The starting design is a nanobody directed at an SRPBCC domain-containing protein from Weeksellaceae.

Target sequence: MKELKFSIIIEASPQKVWDALWNQDSYSQWTSAFQQGSRYEGSLDEGSIVRMFDAGNNGMYNLVLVNKPFREMKFRHLGWLHNGAEDPQDWTDSTETYLLQTLNSTTELTVLVNALEEFVGFFISRMPEALKQIKILAEK

Starting nanobody: QVQLVESGGGLVQAEGSLRLSCLVSGDIDFVLEIGWYRQAPGKQREFVARINIFPGKEYADSVRGRFTISKDNSKKTLYLQMGSLQPEDTAVYYCRLESDDVYWGQGTQVTVSS

None of these binders has been made or assayed; every structure and binding effect is a prediction. Residues are numbered sequentially along each chain, not by an antibody scheme.

The nanobody sits on a largely aromatic patch. In CDR1, Phe30 lies against the target's helical Gly121, Phe122, Ser125 and Arg126, and Leu32 also meets target Phe122. In CDR2, Ile53 touches target Phe119 and Phe122, Phe54 fits against target Asn58, Gly59, Trp80 and Phe119, and Pro55 rests on that same tryptophan. Asp100 of CDR3 forms a salt bridge with target Arg126. Each mutant is built from, and compared with, the incumbent, the best design so far.

## Mutant 1

The predicted effect of p.Ile53Thr is strongly negative. Isoleucine contacts target Phe119 and Phe122, whereas the mutant has no reliable placement. A smaller, more polar side chain probably covers those rings poorly.

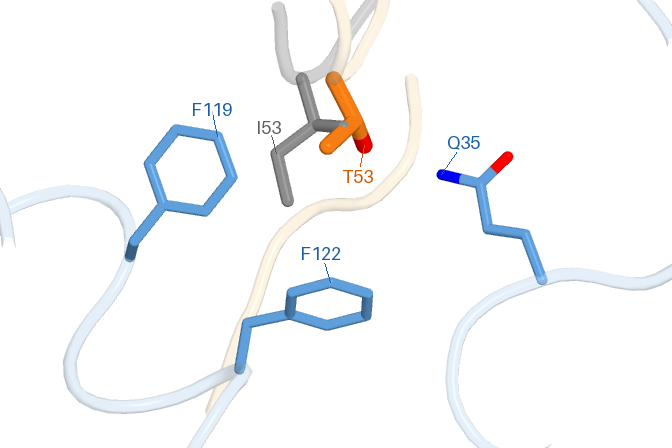
p.Ile53Thr laid onto the earlier pose, with the old side chain gray, the new one orange, and target Gln35, Phe119 and Phe122 blue. Throughout, dashed lines are the polar contacts of just the one model drawn; only those that persist from model to model count as bonds in the text.

## Mutant 2

For p.Leu32Arg, the predicted effect is strongly negative. Leucine leans on target Phe122; with arginine, the binding mode is uncertain. A charged group likely suits this hydrophobic spot badly.

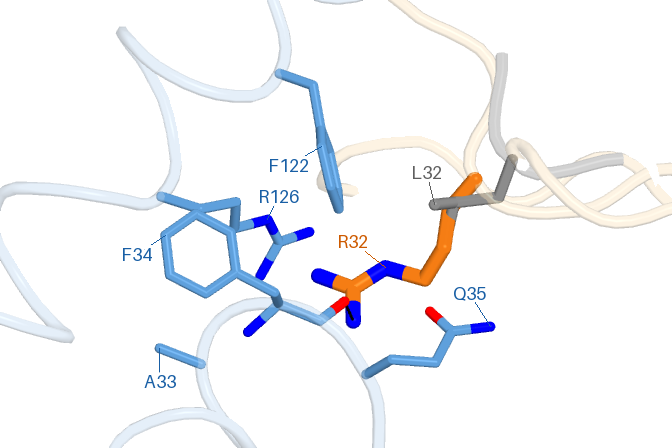
p.Leu32Arg with target Phe34, Gln35, Phe122 and Arg126.

## Mutant 3

Together, p.Phe30Tyr + p.Asp100Thr have a negative predicted effect. One adds a hydroxyl to the ring lying along the target helix, and the other removes the charge paired with target Arg126. No dependable pose emerges, and neither mutation can be blamed individually.

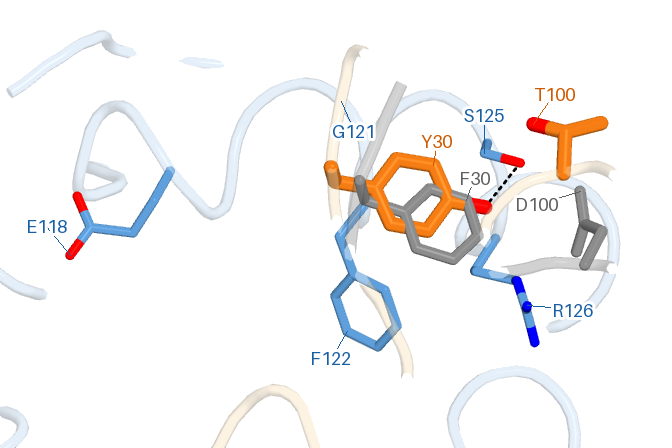
p.Phe30Tyr + p.Asp100Thr with target Gly121, Phe122, Ser125 and Arg126.

## Mutant 4

With p.Ile53Pro, the predicted effect is sharply negative. The mutant cannot be placed with confidence. Proline may fail to replace isoleucine's bulk against target Phe119 and Phe122, or it may distort the loop.

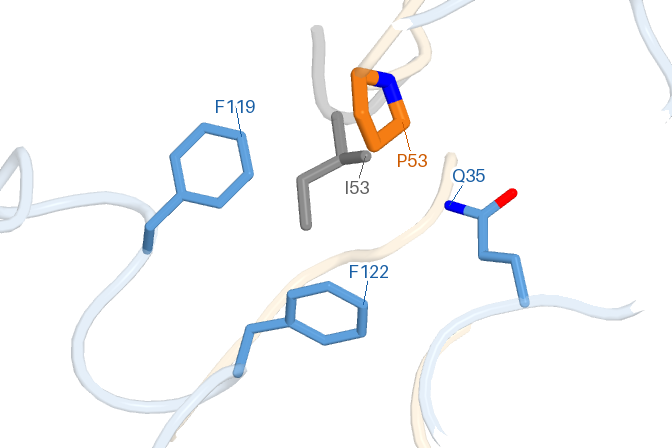
p.Ile53Pro laid onto the earlier pose, with target Gln35, Phe119 and Phe122.

## Mutant 5

The mutation p.Glu58Thr has a positive predicted effect and is carried forward. Neither side chain holds a steady contact with the target. Elsewhere, binder Leu32 gains contact with target Gln35, while target Asp54 gains a hydrogen bond from binder Asn52 and packing from binder Phe54. The benefit seems indirect, perhaps because CDR2 settles differently.

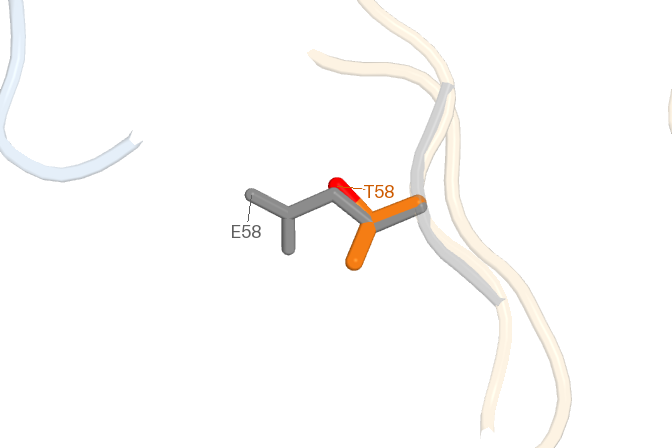
p.Glu58Thr, with the old binder laid onto the new pose and no target residue near enough to draw.

## Mutant 6

The predicted effect of p.Leu32Phe + p.Ile53Met is negative. Both new side chains keep their aromatic partners, but position 32 loses target Gln35. Binder Asn52 loses its hydrogen bond, and binder Phe54 parts from target Asp54 and Asn58, suggesting that the pair nudges CDR2 off the target's loop.

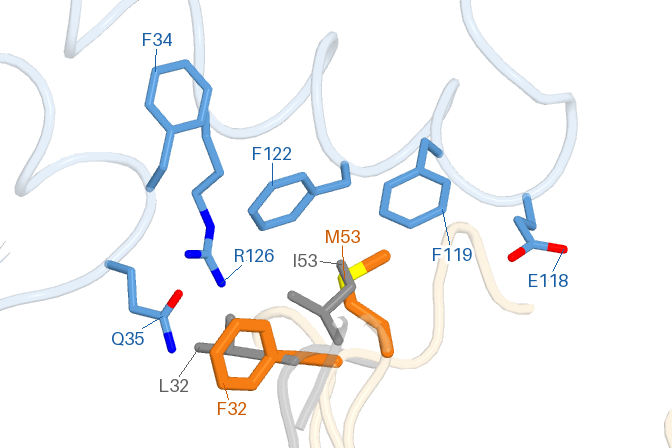
p.Leu32Phe + p.Ile53Met with target Gln35, Phe119 and Phe122.

## Mutant 7

Combining p.Phe30Tyr + p.Asp100Ser gives a strongly negative predicted effect. Binder Tyr30 keeps the helix contacts and adds a hydrogen bond to target Arg126. Serine, however, gives up aspartate's salt bridge to that arginine and its hydrogen bond to target Ser125, and binder Phe54 leaves target Asn58. The new bond apparently cannot offset these losses.

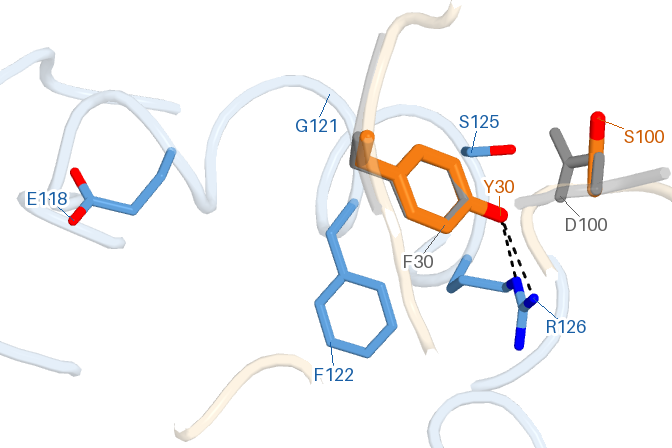
p.Phe30Tyr + p.Asp100Ser with target Gly121, Phe122, Ser125 and Arg126.

## Mutant 8

For p.Phe54Tyr + p.Pro55Gln, the predicted effect is positive, and both enter the incumbent. Tyrosine keeps phenylalanine's contacts with target Asp54, Asn58, Gly59, Trp80 and Phe119, plus a backbone hydrogen bond to target His82. Glutamine rests on target Trp80 as proline does. These unchanged contacts explain neither the gain nor which mutation supplies it.

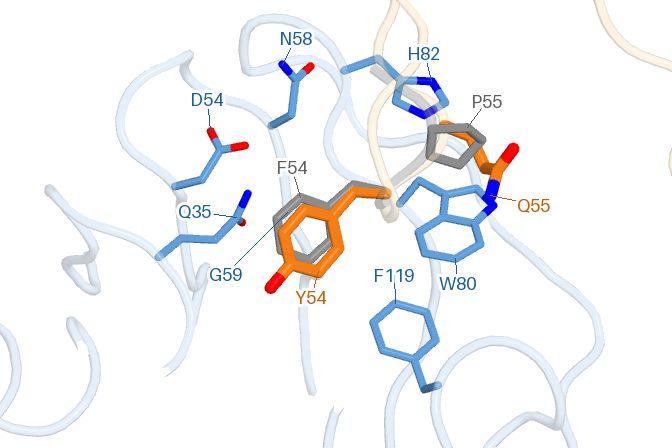
p.Phe54Tyr + p.Pro55Gln with target Asp54, Asn58, Trp80, His82 and Phe119.

## Mutant 9

A large negative predicted effect follows from the mutations tried here, as set out below.

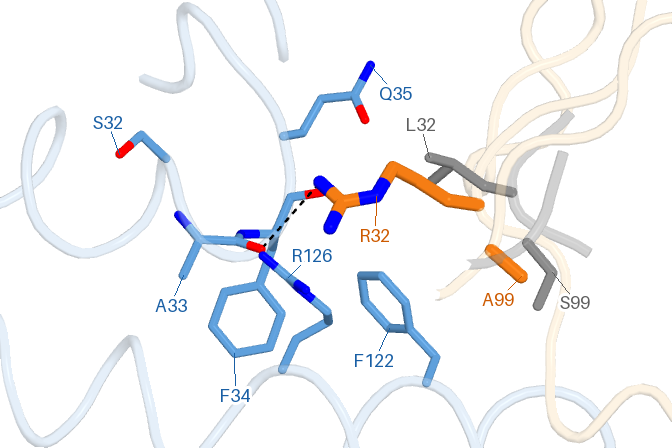
p.Leu32Arg + p.Ser99Ala with target Gln35, Phe122 and Arg126.

## Mutant 10

With p.Gln55Asn + p.Gly56Asn, the predicted effect is strongly negative. Binder Asn55 keeps target Trp80 and adds a backbone hydrogen bond to target His82, while binder Asn56 meets target Asn58 and His82. Farther away, binder Leu32 loses target Gln35 and binder Asp100 loses its bond to target Ser125. The local gains may come at the expense of overall seating.

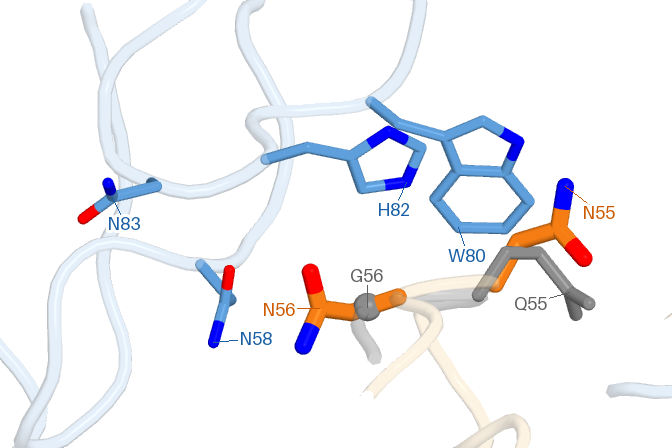
p.Gln55Asn + p.Gly56Asn with target Asn58, Trp80 and His82.

## Mutant 11

The predicted effect of p.Gly56Ala is roughly neutral, so the incumbent stays. Alanine settles against target His82, which glycine only grazes. Target Gln35 gains a hydrogen bond from binder Tyr54 but loses binder Leu32, possibly an even trade.

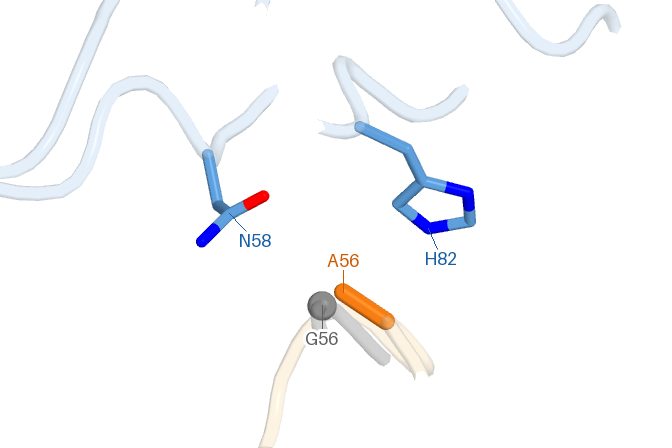
p.Gly56Ala with target Asn58 and His82.

## Mutant 12

The pair p.Leu32Asn + p.Gly56Leu has a sharply negative predicted effect. No trustworthy pose results. Either a polar residue beside target Phe122 or added bulk near target Asn58 and His82 could be responsible.

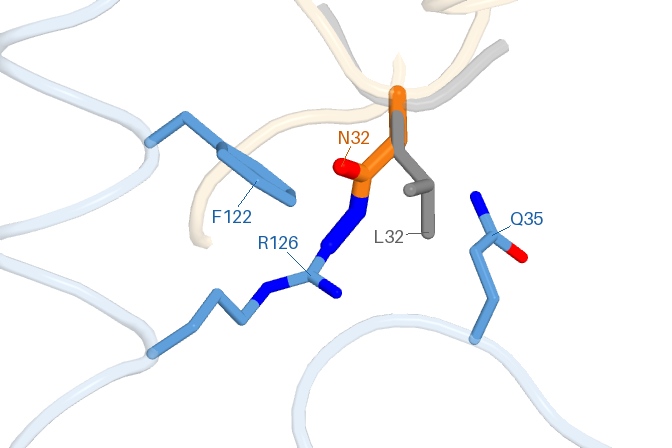
p.Leu32Asn with target Gln35, Phe122 and Arg126.

## Mutant 13

For p.Asp29Ser + p.Asp100Ser, the predicted effect is negative. Binder position 29 only brushes target Gly121 either way. Position 100 loses its hydrogen bond to target Ser125 and its salt bridge to target Arg126, making it the likelier cause.

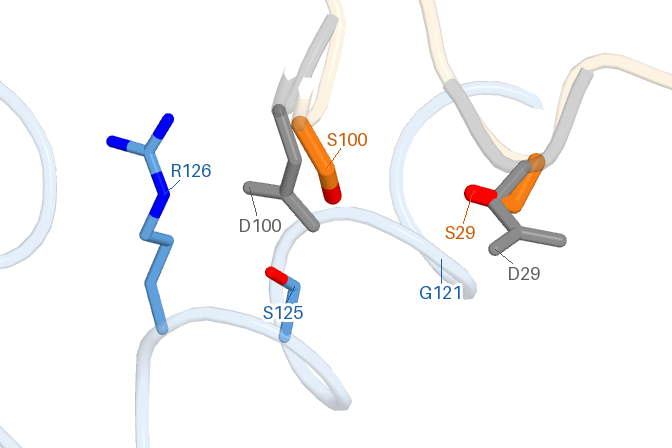
p.Asp29Ser + p.Asp100Ser with target Gly121, Ser125 and Arg126.

## Mutant 14

Introducing p.Asp29Gly + p.Ser99Ala has a negative predicted effect. The two positions keep their faint contacts with target Gly121 and Arg126, respectively, so contacts do not explain the result. Altered loop flexibility is one possibility.

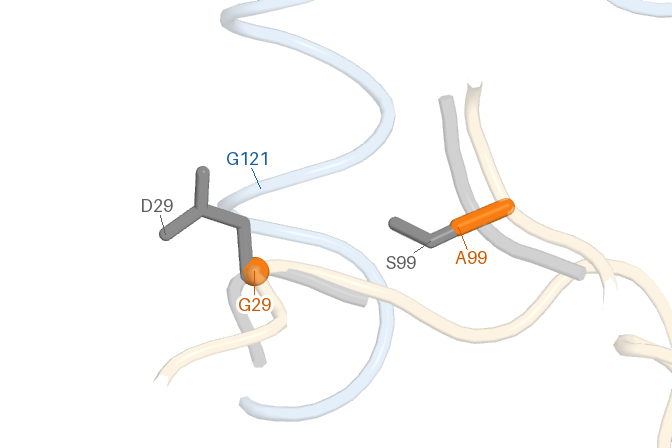
p.Asp29Gly + p.Ser99Ala with target Gly121.

## Mutant 15

The predicted effect of p.Ser99Asp + p.Asp100His is strongly negative. The carboxylate that engages target Ser125 and Arg126 moves one position along CDR3, and the pose becomes uncertain. A nearby negative charge seems insufficient, although histidine may carry its own cost.

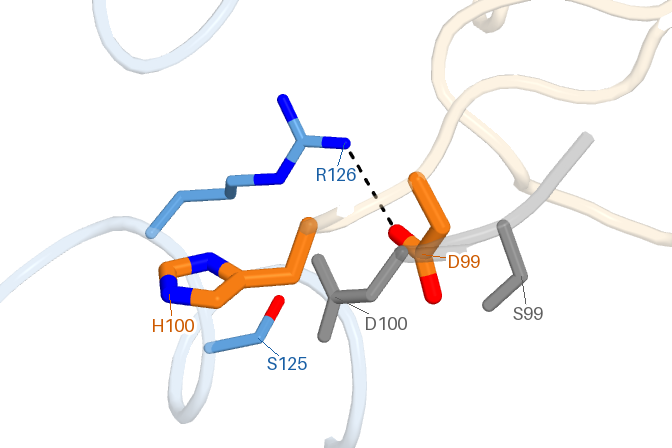
p.Ser99Asp + p.Asp100His with target Ser125 and Arg126.

## Mutant 16

With p.Asn52Thr + p.Gln55Gly comes a large negative predicted effect. Threonine loses the hydrogen bond to target Asp54, and glycine loses the packing against target Trp80. Binder Leu32 and Tyr54 also part from target Gln35 and Asp54, respectively. Removing two supports at once probably loosens CDR2.

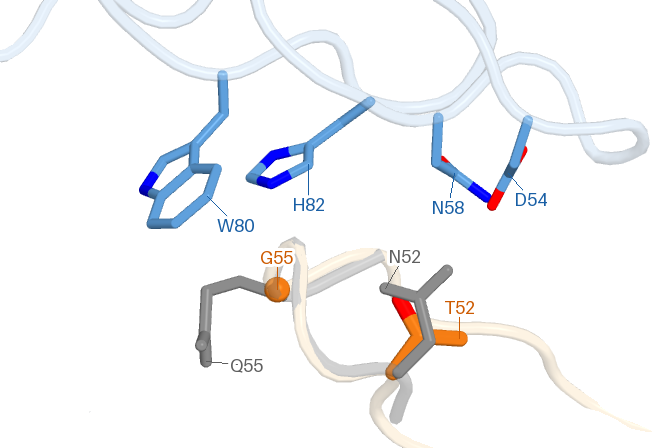
p.Asn52Thr + p.Gln55Gly with target Asp54, Asn58, Trp80 and His82.

## Mutant 17

For p.Leu32Phe + p.Gly56Ala, the predicted effect is positive, and both are kept. Phenylalanine retains target Gln35 and Phe122, while alanine rests against target Asn58. Since alanine alone is about neutral, the larger ring probably supplies the gain, perhaps with alanine's help. Mutant 6 may therefore suffer from its methionine or its different CDR2 background.

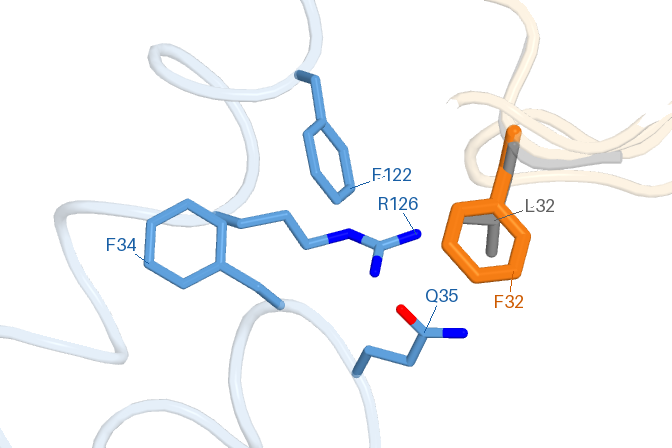
p.Leu32Phe with target Phe34, Gln35, Phe122 and Arg126.

## Mutant 18

The combination p.Phe32Leu + p.Asp100Phe has a strongly negative predicted effect. Leucine still reaches target Gln35 and Phe122. Binder Phe100 lies against target Ser125 but makes neither aspartate's hydrogen bond nor its salt bridge, which likely compounds the cost of reverting position 32.

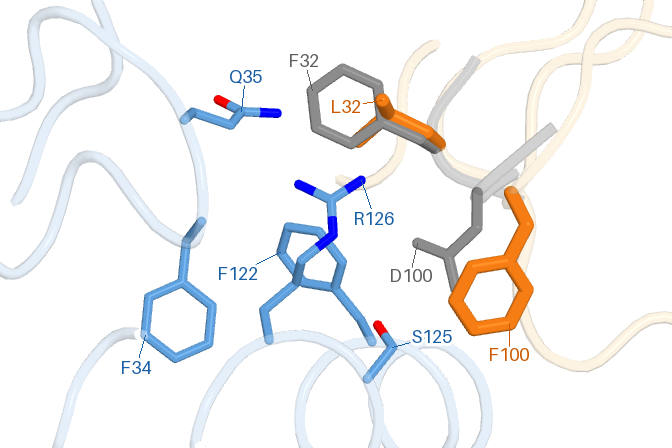
p.Phe32Leu + p.Asp100Phe with target Gln35, Phe122, Ser125 and Arg126.

## The resulting design

Mutant 17 is the overall best, carrying p.Leu32Phe + p.Phe54Tyr + p.Pro55Gln + p.Gly56Ala + p.Glu58Thr. Relative to the start, the predicted effect is strongly positive, and the interface is modelled with confidence.

Final nanobody: QVQLVESGGGLVQAEGSLRLSCLVSGDIDFVFEIGWYRQAPGKQREFVARINIYQAKTYADSVRGRFTISKDNSKKTLYLQMGSLQPEDTAVYYCRLESDDVYWGQGTQVTVSS

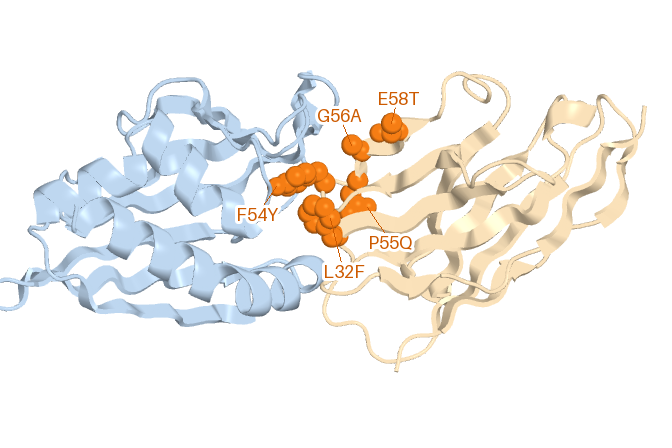
The final complex, with the target pale blue, the binder pale orange and side chains that differ from the start as orange spheres.

The predictions favor a hydrophobic cluster of binder Phe30, Phe32 and Ile53 around target Phe122. Beside it they favor an aromatic residue at binder position 54, where tyrosine contacts target Asp54, Asn58, Gly59, Met60, Trp80 and Phe119 and hydrogen-bonds to target Gln35 and, through its backbone, His82. The preferred binder also has a side chain at 55 that reaches target Trp80, a small residue at 56, threonine over glutamate at 58, and aspartate at 100 to engage target Ser125 and Arg126.

They disfavor threonine or proline at binder position 53 and arginine at 32. On the evidence of paired mutations only, they also argue against asparagine at 32, tyrosine at 30, bulk at 56, replacing Asn52, and removing or shifting the charge of Asp100.